# Substitutions in a nanobody against a Flavobacterium DUF86 protein

An arginine stands out on the helical face of the target, a DUF86 domain-containing protein from Flavobacterium. It offers a binder both a long side chain to pack against and a partner for hydrogen bonding, in a site that also holds a proline, methionines and several acidic residues.

Target sequence: MSKSEIEYLRHIKQECEFILEHSKGLVEEAFYEDQVLKRAFTRCLEIIGEASKRVSLDFRLKYNSIPWKDMAGMRDKIIHHYEGVDYEIVWDTIQNRIPELDCQIELIIKEHK

Starting nanobody sequence: EVQLLESGGGEVQPGGSLRLSCAASGFKVVLSTMSWYRQAPGKQREWVSVIKVDGSTEYAESVKGRFTISRDNAKNTLYLQMSSLRAEDTAVYYCAKEILYLGIRLKNPEYYWGQGTLVTVKP

The two are predicted to dock like this:
């Protein structure tokens, strides 16, 4: 509804698109050995989390199939305090969750054009 | 509050057809991965079909070619069109909404479930 809400969704969409583009055909072992992608994808997930925190409660309740709480807490979910980034969680999120989130965000953006 | 209400069950002869409906409230069906499961007496609940947010569908081998999953955005309703029904299709059929989580290692998917609708295929 709000212009600012849709702009935050576009930021989330941009990060999802980056992830999907650079994970095409990527196998798990190659991901763990690619220090650039590991850092890039981790940063993408953090940006998704930051953008989601700016979406209003009313908007989040309207689109409650989106995992807003998990997105807002993304940094805490992927970072172990003494072991650094949990790349197994990053990989699972990239492969098994981001494609659905991308579709959800696209449908919501289209609904507001 | 997420709610799922199945309907359309009943008794049918072998080879017959039924359409099951799942009326949803509290969320948008088209923004969710939606599934049908069934449970025959004395057996574990088993997966039947799924429709994903992108519209793609998958079916258990036992029902492929006989069942069609679909959804209607305007009615916020999930459907299962069942044809060529057999005695082994007798079960309570459940509508399921998958809960999407991010940044969590889940061992098994979690769902919101409906109450179920009974389908009886007479021998």
């Amino acid at each position: 509804m709000s212009k600012s809400e849709i702009e935050y969704l576009r930021h989330i969409k941009q990060e999802c698109e980056f992830i999907l583009e650079h994970s095409k055909g990527l196998v798990e072992e190659a991901f763990y050995e690619d220090q650039v992608l590991k850092r890039a994808f981790t940063r993408c997930l953090e940006i998704i989390g930051e953008a989601s925190k700016r979406v209003s409660l009313d908007f989040r309740l309207k689109y409650n199939s989106i995992p807003w709480k998990d997105m807002a807490g993304m940094r805490d979910k992927i970072i172990h305090h003494y072991e650094g980034v949990d790349y197994e969680i990053v990989w699972d999120t990239i492969q098994n969750r981001i494609p659905e989130l991308d579709c959800q965000i696209e449908l919501i953006i289209k609904e507001h054009k | 509050e997420v709610q799922l209400l199945e309907s359309g069950g009943g008794e049918v002869q072998p080879g017959g057809s039924l359409r099951l409906s799942c009326a949803a409230s509290g969320f948008k069906v088209v923004l969710s991965t939606m599934s049908w499961y069934r449970q025959a007496p004395g057996k574990q609940r088993e997966w039947v079909s799924v429709i994903k947010v992108d519209g793609s569908t998958e079916y258990a081998e036992s029902v492929k070619g006989r069942f069609t999953i679909s959804r209607d955005n305007a009615k916020n309703t999930l459907y299962l069109q069942m044809s060529s029904l057999r005695a082994e299709d007798t079960a309570v059929y459940y509508c399921a909404k998958e809960i999407l989580y991010l940044g969590i290692r889940l061992k098994n998917p979690e769902y919101y479930w409906g109450q179920g609708t009974l389908v009886t295929v007479k021998p």

Residues are numbered sequentially along each chain, without an antibody numbering scheme. All structures here are predictions, and every effect on binding is computed from them rather than measured.

In the starting model, the nanobody's CDR3 loop lies across that arginine, Arg97, and reaches the target's Pro67, Met71 and Met74. CDR1 meets the target loop from Tyr63 to Ser65 and, together with CDR2, the helix bearing Glu100 and Gln104. Each variant is made from the best design so far, called the parent, and is compared with it.

1. Ser32Gly + Leu102Phe makes predicted binding far weaker. In the parent, Ser32 of CDR1 hydrogen-bonds to the target's Ser65, while Leu102 of CDR3 rests against the target's Pro67, Met71, Met74 and Arg97. The variant cannot be placed reliably on the target, so its contacts are unknown and neither substitution can be blamed alone. Both are dropped.

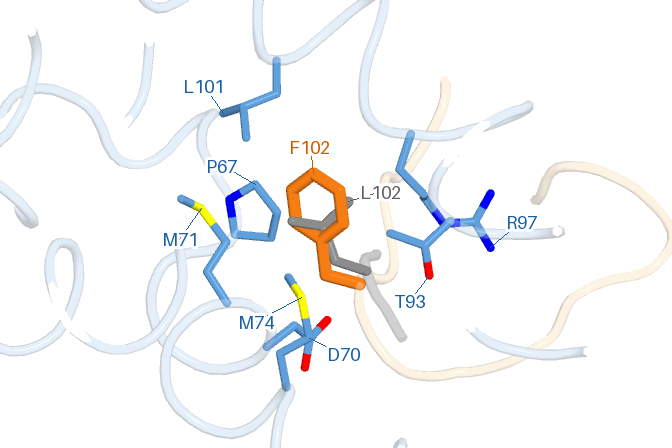
Leu102Phe, with the old side chain in gray, the new one in orange, and target residues including Pro67, Met71, Met74 and Arg97 in blue. Each close-up shows one of several predicted models, with close polar atoms joined by dashes; only those that persist from model to model count as bonds in the text.

2. With Leu31Tyr + Tyr101Asp, predicted affinity is much lower. The binder's Leu31 sits among the target's Tyr63, Gln104, Leu107 and Ile108, and the backbone of its Tyr101 bonds to the target's Arg97. A tyrosine might crowd the first site, or an aspartate might be repelled by acidic residues near the second, but there is no dependable model of the complex to decide. The parent stays.

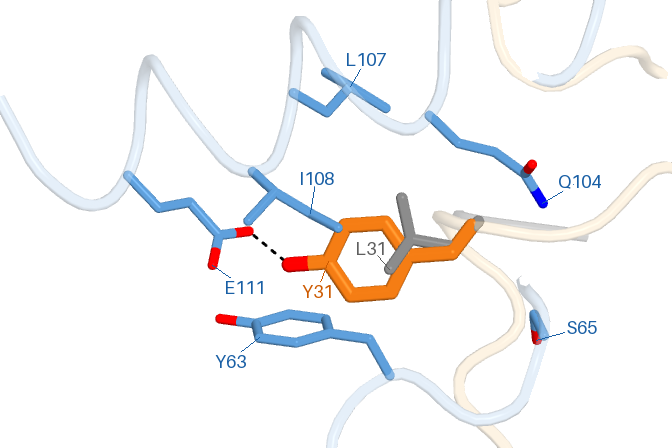
Leu31Tyr beside the target's Tyr63, Gln104, Leu107 and Ile108.

3. Leu102Met gives stronger predicted binding. Methionine keeps the leucine's contacts with the target's Pro67, Met71, Met74 and Arg97 and its backbone hydrogen bond to Asp70, and it also reaches the target's Leu101. Its flexible chain probably fits this largely hydrophobic pocket better than leucine does. Although the binder's Gly103 loses a backbone hydrogen bond to the target's Thr93, this variant becomes the parent.

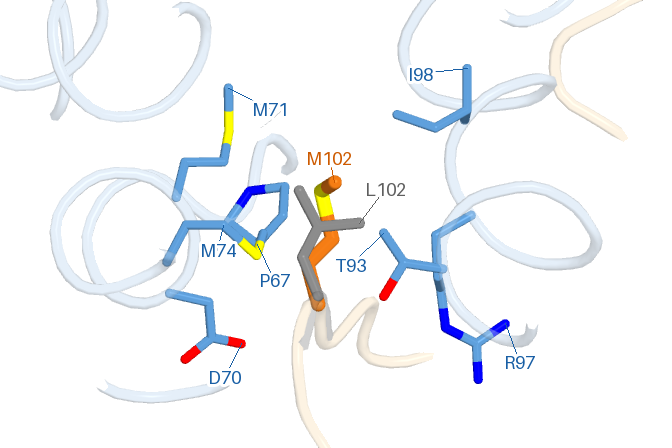
Leu102Met among the target's Pro67, Met71, Met74 and Arg97.

4. Asp54Phe lowers predicted affinity sharply. The original aspartate, in CDR2, only grazes the target's Cys103, and the variant yields no trustworthy binding arrangement. So slight a contact does not explain so large a loss, but it warns that a peripheral position is not necessarily free to change. Asp54 is retained.

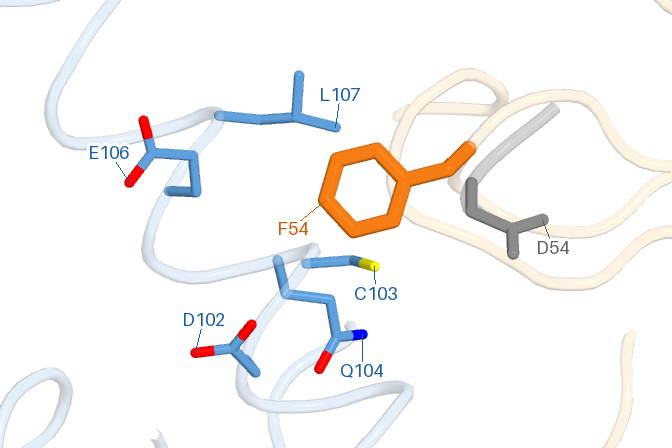
Asp54Phe, with the variant laid onto the parent's pose, near the target's Cys103, Gln104 and Leu107.

5. For Tyr101Arg, predicted affinity is higher. The tyrosine's contact was a backbone hydrogen bond to the target's Arg97. Arginine preserves it and also lies against the target's Asp70, forming a salt bridge that apparently outweighs the like charge of the target's nearby Lys77. Elsewhere, the binder's Gly103 regains its bond to Thr93, and its Arg105 pairs with the target's Asp86. Arg101 is carried forward with Met102.

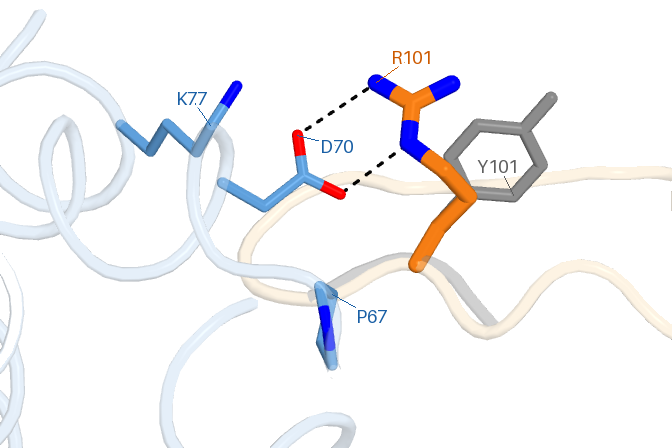
Tyr101Arg with the target's Pro67, Asp70 and Lys77.

6. Gly103His leads to much weaker predicted binding. Histidine leans on the target's Lys77, and the backbone bond to Thr93 disappears. Further along CDR3, Arg105 loses its hold on the target's Asp86 and Ile89. Glycine permits close approaches and backbone angles that other residues resist, so adding a side chain may reshape the loop. The substitution is discarded.

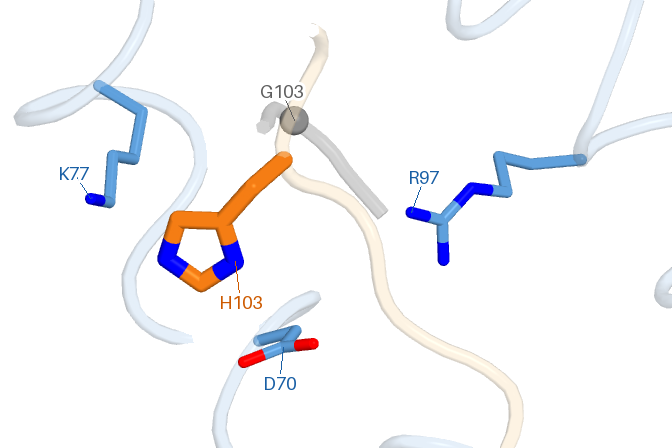
Gly103His, with the parent laid onto the variant's pose, near the target's Asp70, Lys77 and Arg97.

7. Phe27Tyr + Ile104Leu leaves predicted affinity about the same. Either aromatic ring at binder position 27 only brushes the target's Asn64 and Ser65, and either aliphatic chain at 104 lies against the target's Lys77. The binder's Met102 picks up a contact with the target's Ile98 to no evident benefit. These conservative substitutions are not adopted.

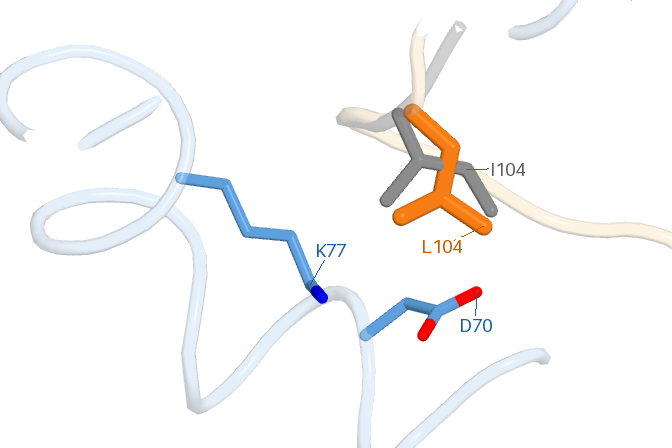
Ile104Leu next to the target's Asp70 and Lys77.

8. Predicted binding is weaker with Arg101Glu. The backbone bond to the target's Arg97 survives, but the packing and salt bridge with Asp70 are gone, as expected when an acid replaces the positive partner. The binder's Gly103 also loses its bond to Thr93, and its Glu98 comes close to the like-charged target Glu100. A new backbone bond from the binder's Leu106 to the target's Asp92 does not make up the difference. Together with variant 5, this suggests that positive charge is useful here, and Arg101 stays.

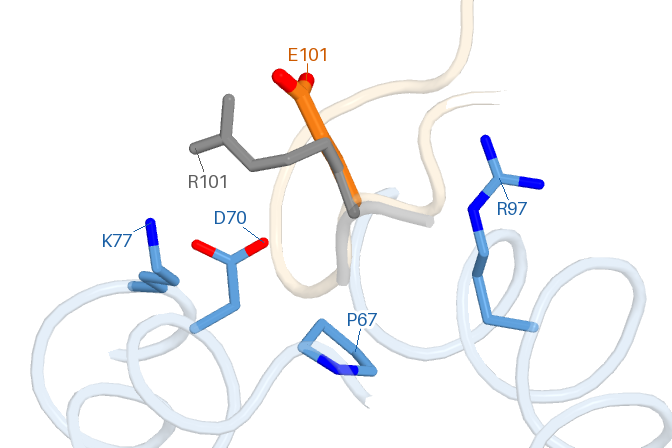
Arg101Glu with the target's Pro67, Asp70, Lys77 and Arg97.

9. Gly103Glu brings a steep fall in predicted affinity. Glutamate packs against the target's Ile89, but the backbone bond to Thr93 is lost, while the binder's Met102 adds packing with the target's Asp70. Variant 3 improved despite losing the same bond, so the likelier problem, as with histidine, is fitting a side chain into this part of the loop. Glycine is kept.

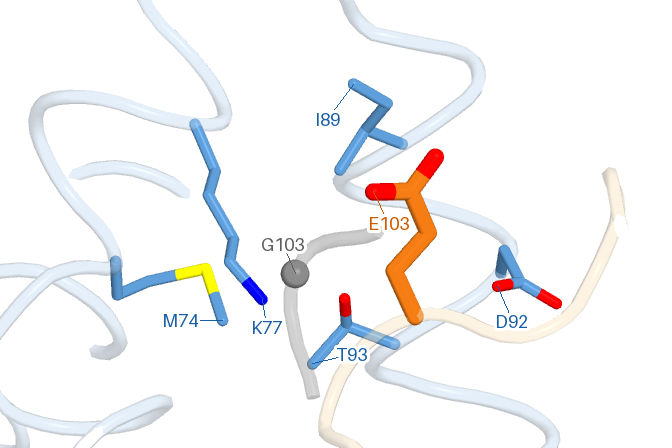
Gly103Glu near the target's Met74, Lys77, Ile89, Asp92 and Thr93.

10. Thr33Ser makes no appreciable difference to predicted binding. Both residues present a hydroxyl from CDR1, and both hydrogen-bond to the target's Glu100. Threonine's extra methyl group therefore seems to matter little. The parent keeps Thr33.

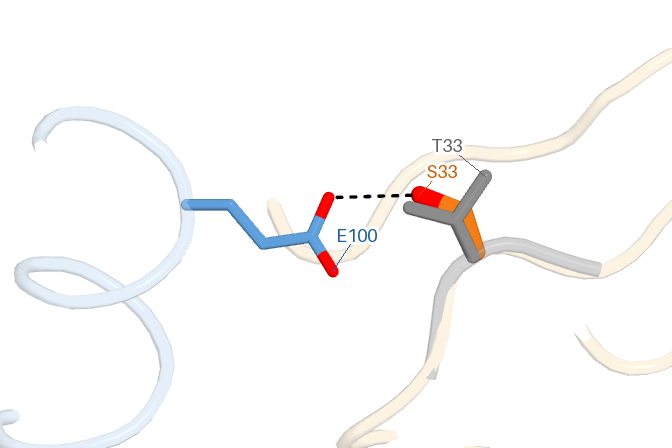
Thr33Ser opposite the target's Glu100.

11. The pair Phe27Thr + Ser32Ile has lower predicted affinity. Thr27 gains a hydrogen bond to the target's Asn64, which the phenylalanine hardly reached. Ile32 touches the target's Ser65 but has no hydroxyl to replace the serine's hydrogen bond, and the binder's Leu31 stops packing against the target's Gln104. The losses may outweigh the gain, though the two substitutions cannot be separated. Neither is kept.

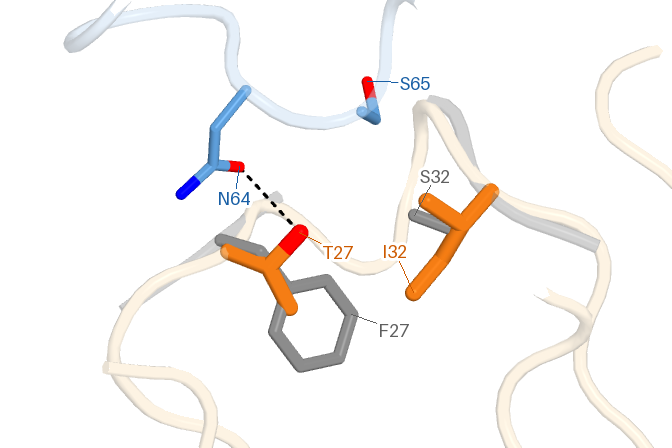
Phe27Thr + Ser32Ile alongside the target's Asn64 and Ser65.

12. Ser32Asp weakens predicted binding. Aspartate still hydrogen-bonds to the target's Ser65, so the local contact does not explain the result, although confining a charged group at the interface may be costly. In CDR3, Arg105 exchanges its salt bridge with the target's Asp86 for packing against Asp92. Ser32 remains.

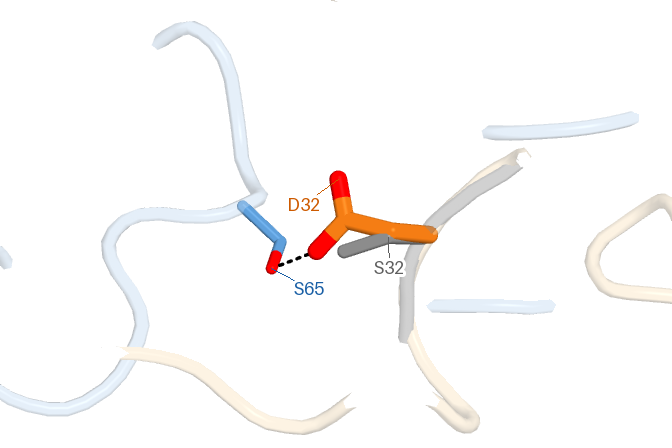
Ser32Asp beside the target's Ser65.

13. With Val53Phe + Leu100Asn, predicted affinity drops. In CDR2, Phe53 keeps the valine's contacts with the target's Glu100 and Cys103 but trades Gln104 for Pro99. In CDR3, where leucine packed against the target's Pro67 and Glu100, Asn100 still touches Pro67 and hydrogen-bonds to Glu100 and the Ser65 backbone. Meanwhile the binder's Thr33 and Gly103 lose their hydrogen bonds, and its Met102 leaves the target's Met71 for Thr93. The new contacts seem to come at the expense of existing ones, and the parent stands.

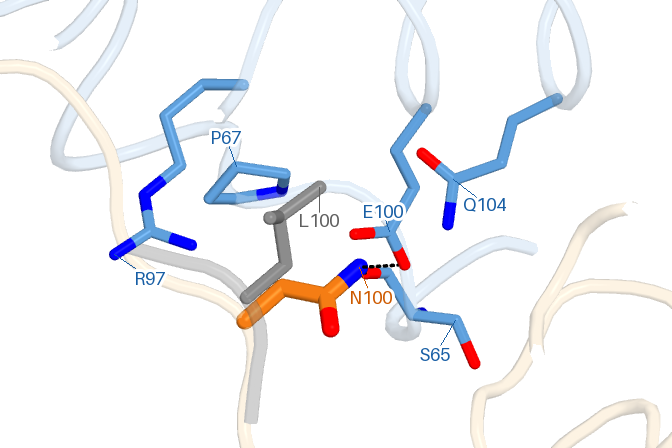
Leu100Asn amid the target's Ser65, Pro67, Arg97 and Glu100.

14. Lys28Ser + Leu100Met strengthens predicted binding. In CDR1, Ser28 gives up the lysine's packing against the target's Tyr63 and its salt bridge with Glu111, and only skims Ser65. Met100 keeps the contacts with the target's Pro67 and Glu100 and extends to its Arg97 and Leu101. Broader packing is a plausible source of the gain, but neither substitution is tested alone. Both enter the new parent.

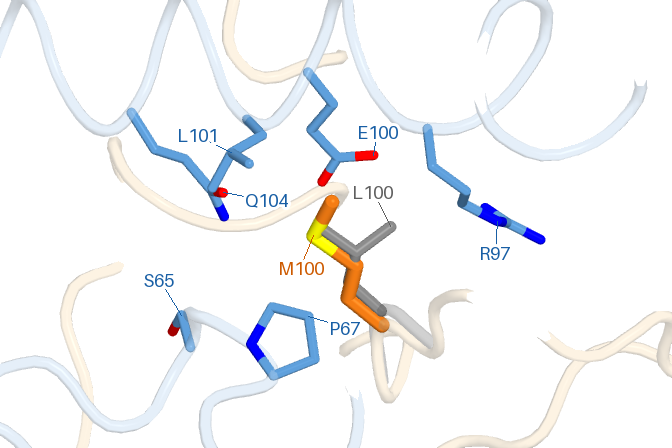
Leu100Met with the target's Pro67, Arg97, Glu100 and Leu101.

15. After Met102Ile, predicted affinity is essentially unchanged. Isoleucine holds the same core of target residues, Pro67, Met71, Met74 and Arg97, along with the backbone bond to Asp70. The shorter, branched chain misses the target's Leu101 but packs against Asp70 and Thr93, which looks like an even exchange. Met102 stays in place.

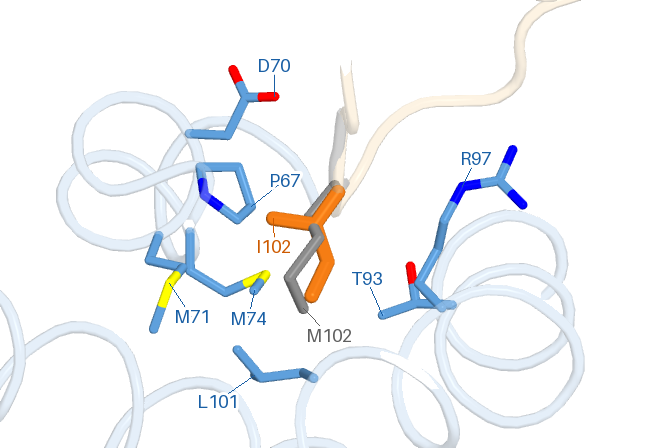
Met102Ile among the target's Pro67, Asp70, Met71, Met74 and Thr93.

16. Ser32Asp + Met102Phe results in far weaker predicted binding. Asp32 keeps the hydrogen bond to the target's Ser65 and also packs against it. Phe102 retains the methionine's contacts and adds packing with the target's Leu45, Asp70, Thr93 and Ile98. Ser32Asp alone cost less in an earlier parent, so the rigid ring may add a penalty by crowding the pocket. Touching more residues need not mean fitting better, and both substitutions are dropped.

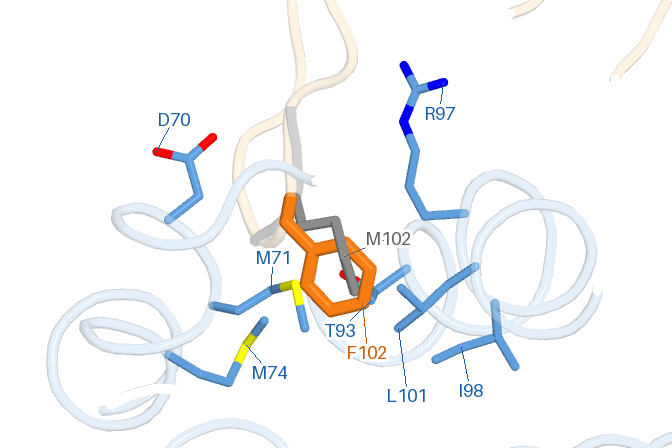
Met102Phe with the target's Met71, Met74, Thr93, Ile98 and Leu101.

17. Predicted affinity is far lower for Met100His + Gly103Asp. His100 keeps much of the methionine's packing and hydrogen-bonds to the target's Gln104 and the backbone of Arg97. Gly103 makes only glancing contacts in this parent, whereas Asp103 presses on the target's Lys77 and brings negative charge near Asp70. The binder's Met102 also loses the target's Met71, and its Arg105 loses the salt bridge to Glu88. Earlier replacements of Gly103 make the aspartate a suspect, without clearing the histidine. The parent is unchanged.

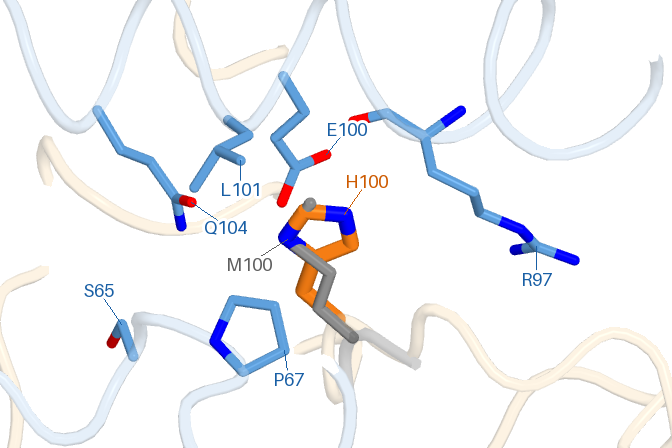
Met100His near the target's Pro67, Arg97, Glu100, Leu101 and Gln104.

18. Gly26His leaves predicted binding roughly level with the parent's. This CDR1 position hydrogen-bonds to the target's Asn64 through its backbone, and histidine does so just as glycine does. There appears to be room for a side chain here, but nothing useful for it to touch. The substitution is not taken up.

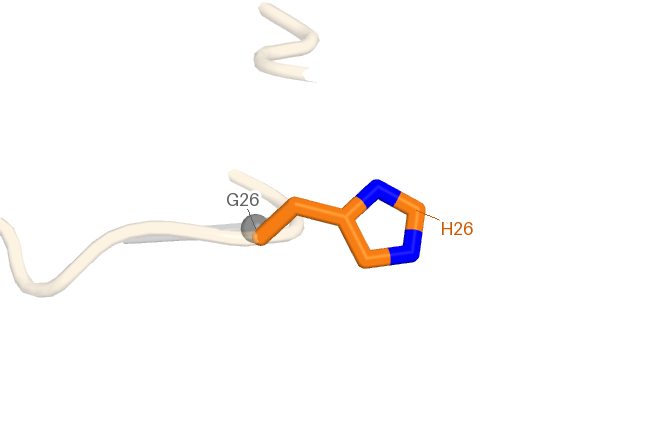
Gly26His, with no target residue close enough to be drawn.

19. Thr33Asn + Val53His greatly lowers predicted affinity. Asn33 scarcely meets the target's Glu100, so the threonine's hydrogen bond is lost. His53 still lies against Glu100 but lacks the valine's contacts with the target's Cys103 and Gln104, and the binder's Leu31 loses the target's Ile108. The pair seems to loosen CDR1 and CDR2 along the same helix, with the share of each substitution unknown. Neither is carried forward.

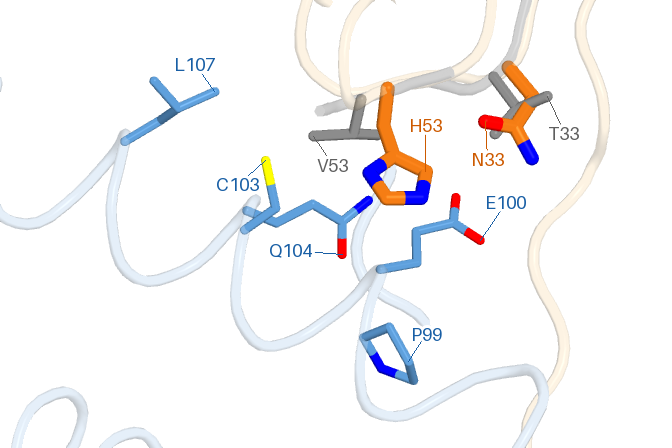
Thr33Asn + Val53His facing the target's Pro99, Glu100, Cys103, Gln104 and Leu107.

The best design overall is variant 14, which carries Lys28Ser + Leu100Met + Tyr101Arg + Leu102Met relative to the start. Its predicted binding is far stronger than the starting nanobody's, and its interface is modelled with confidence.

Final sequence: EVQLLESGGGEVQPGGSLRLSCAASGFSVVLSTMSWYRQAPGKQREWVSVIKVDGSTEYAESVKGRFTISRDNAKNTLYLQMSSLRAEDTAVYYCAKEIMRMGIRLKNPEYYWGQGTLVTVKP

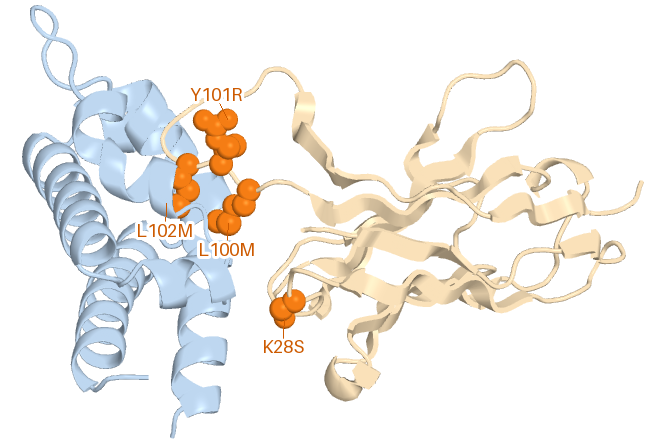
The whole final complex, with the target in pale blue, the binder in pale orange, and the side chains that differ from the start as orange spheres.

Against this target, the predictions favor a CDR3 that lays hydrophobic, nonaromatic side chains around the target's Pro67 and Arg97. Methionine serves at binder position 100, and methionine or isoleucine at 102, where the side chain also meets the target's Met71 and Met74. Between them, arginine at 101 pairs with the target's Asp70, and glycine is preferred at 103. In the final model, further salt bridges join the binder's Glu98 to the target's Arg97 and the binder's Arg105 to the target's Glu88, though neither binder position is varied.

In the other loops, the favored design has a compact hydrophobic Leu31 and Val53 against the helix bearing the target's Gln104. Small hydroxyl residues supply hydrogen bonds, with serine at 32 for the target's Ser65 and threonine or serine at 33 for its Glu100. Binder positions 26 to 28 appear more tolerant. The predictions argue against replacing Gly103, placing an acid at 32 or 101, or putting phenylalanine at 54. Less certainly, because the evidence comes from paired substitutions, they also disfavor aromatic rings at 31, 53 and 102 and polar side chains at 100, even where these add contacts.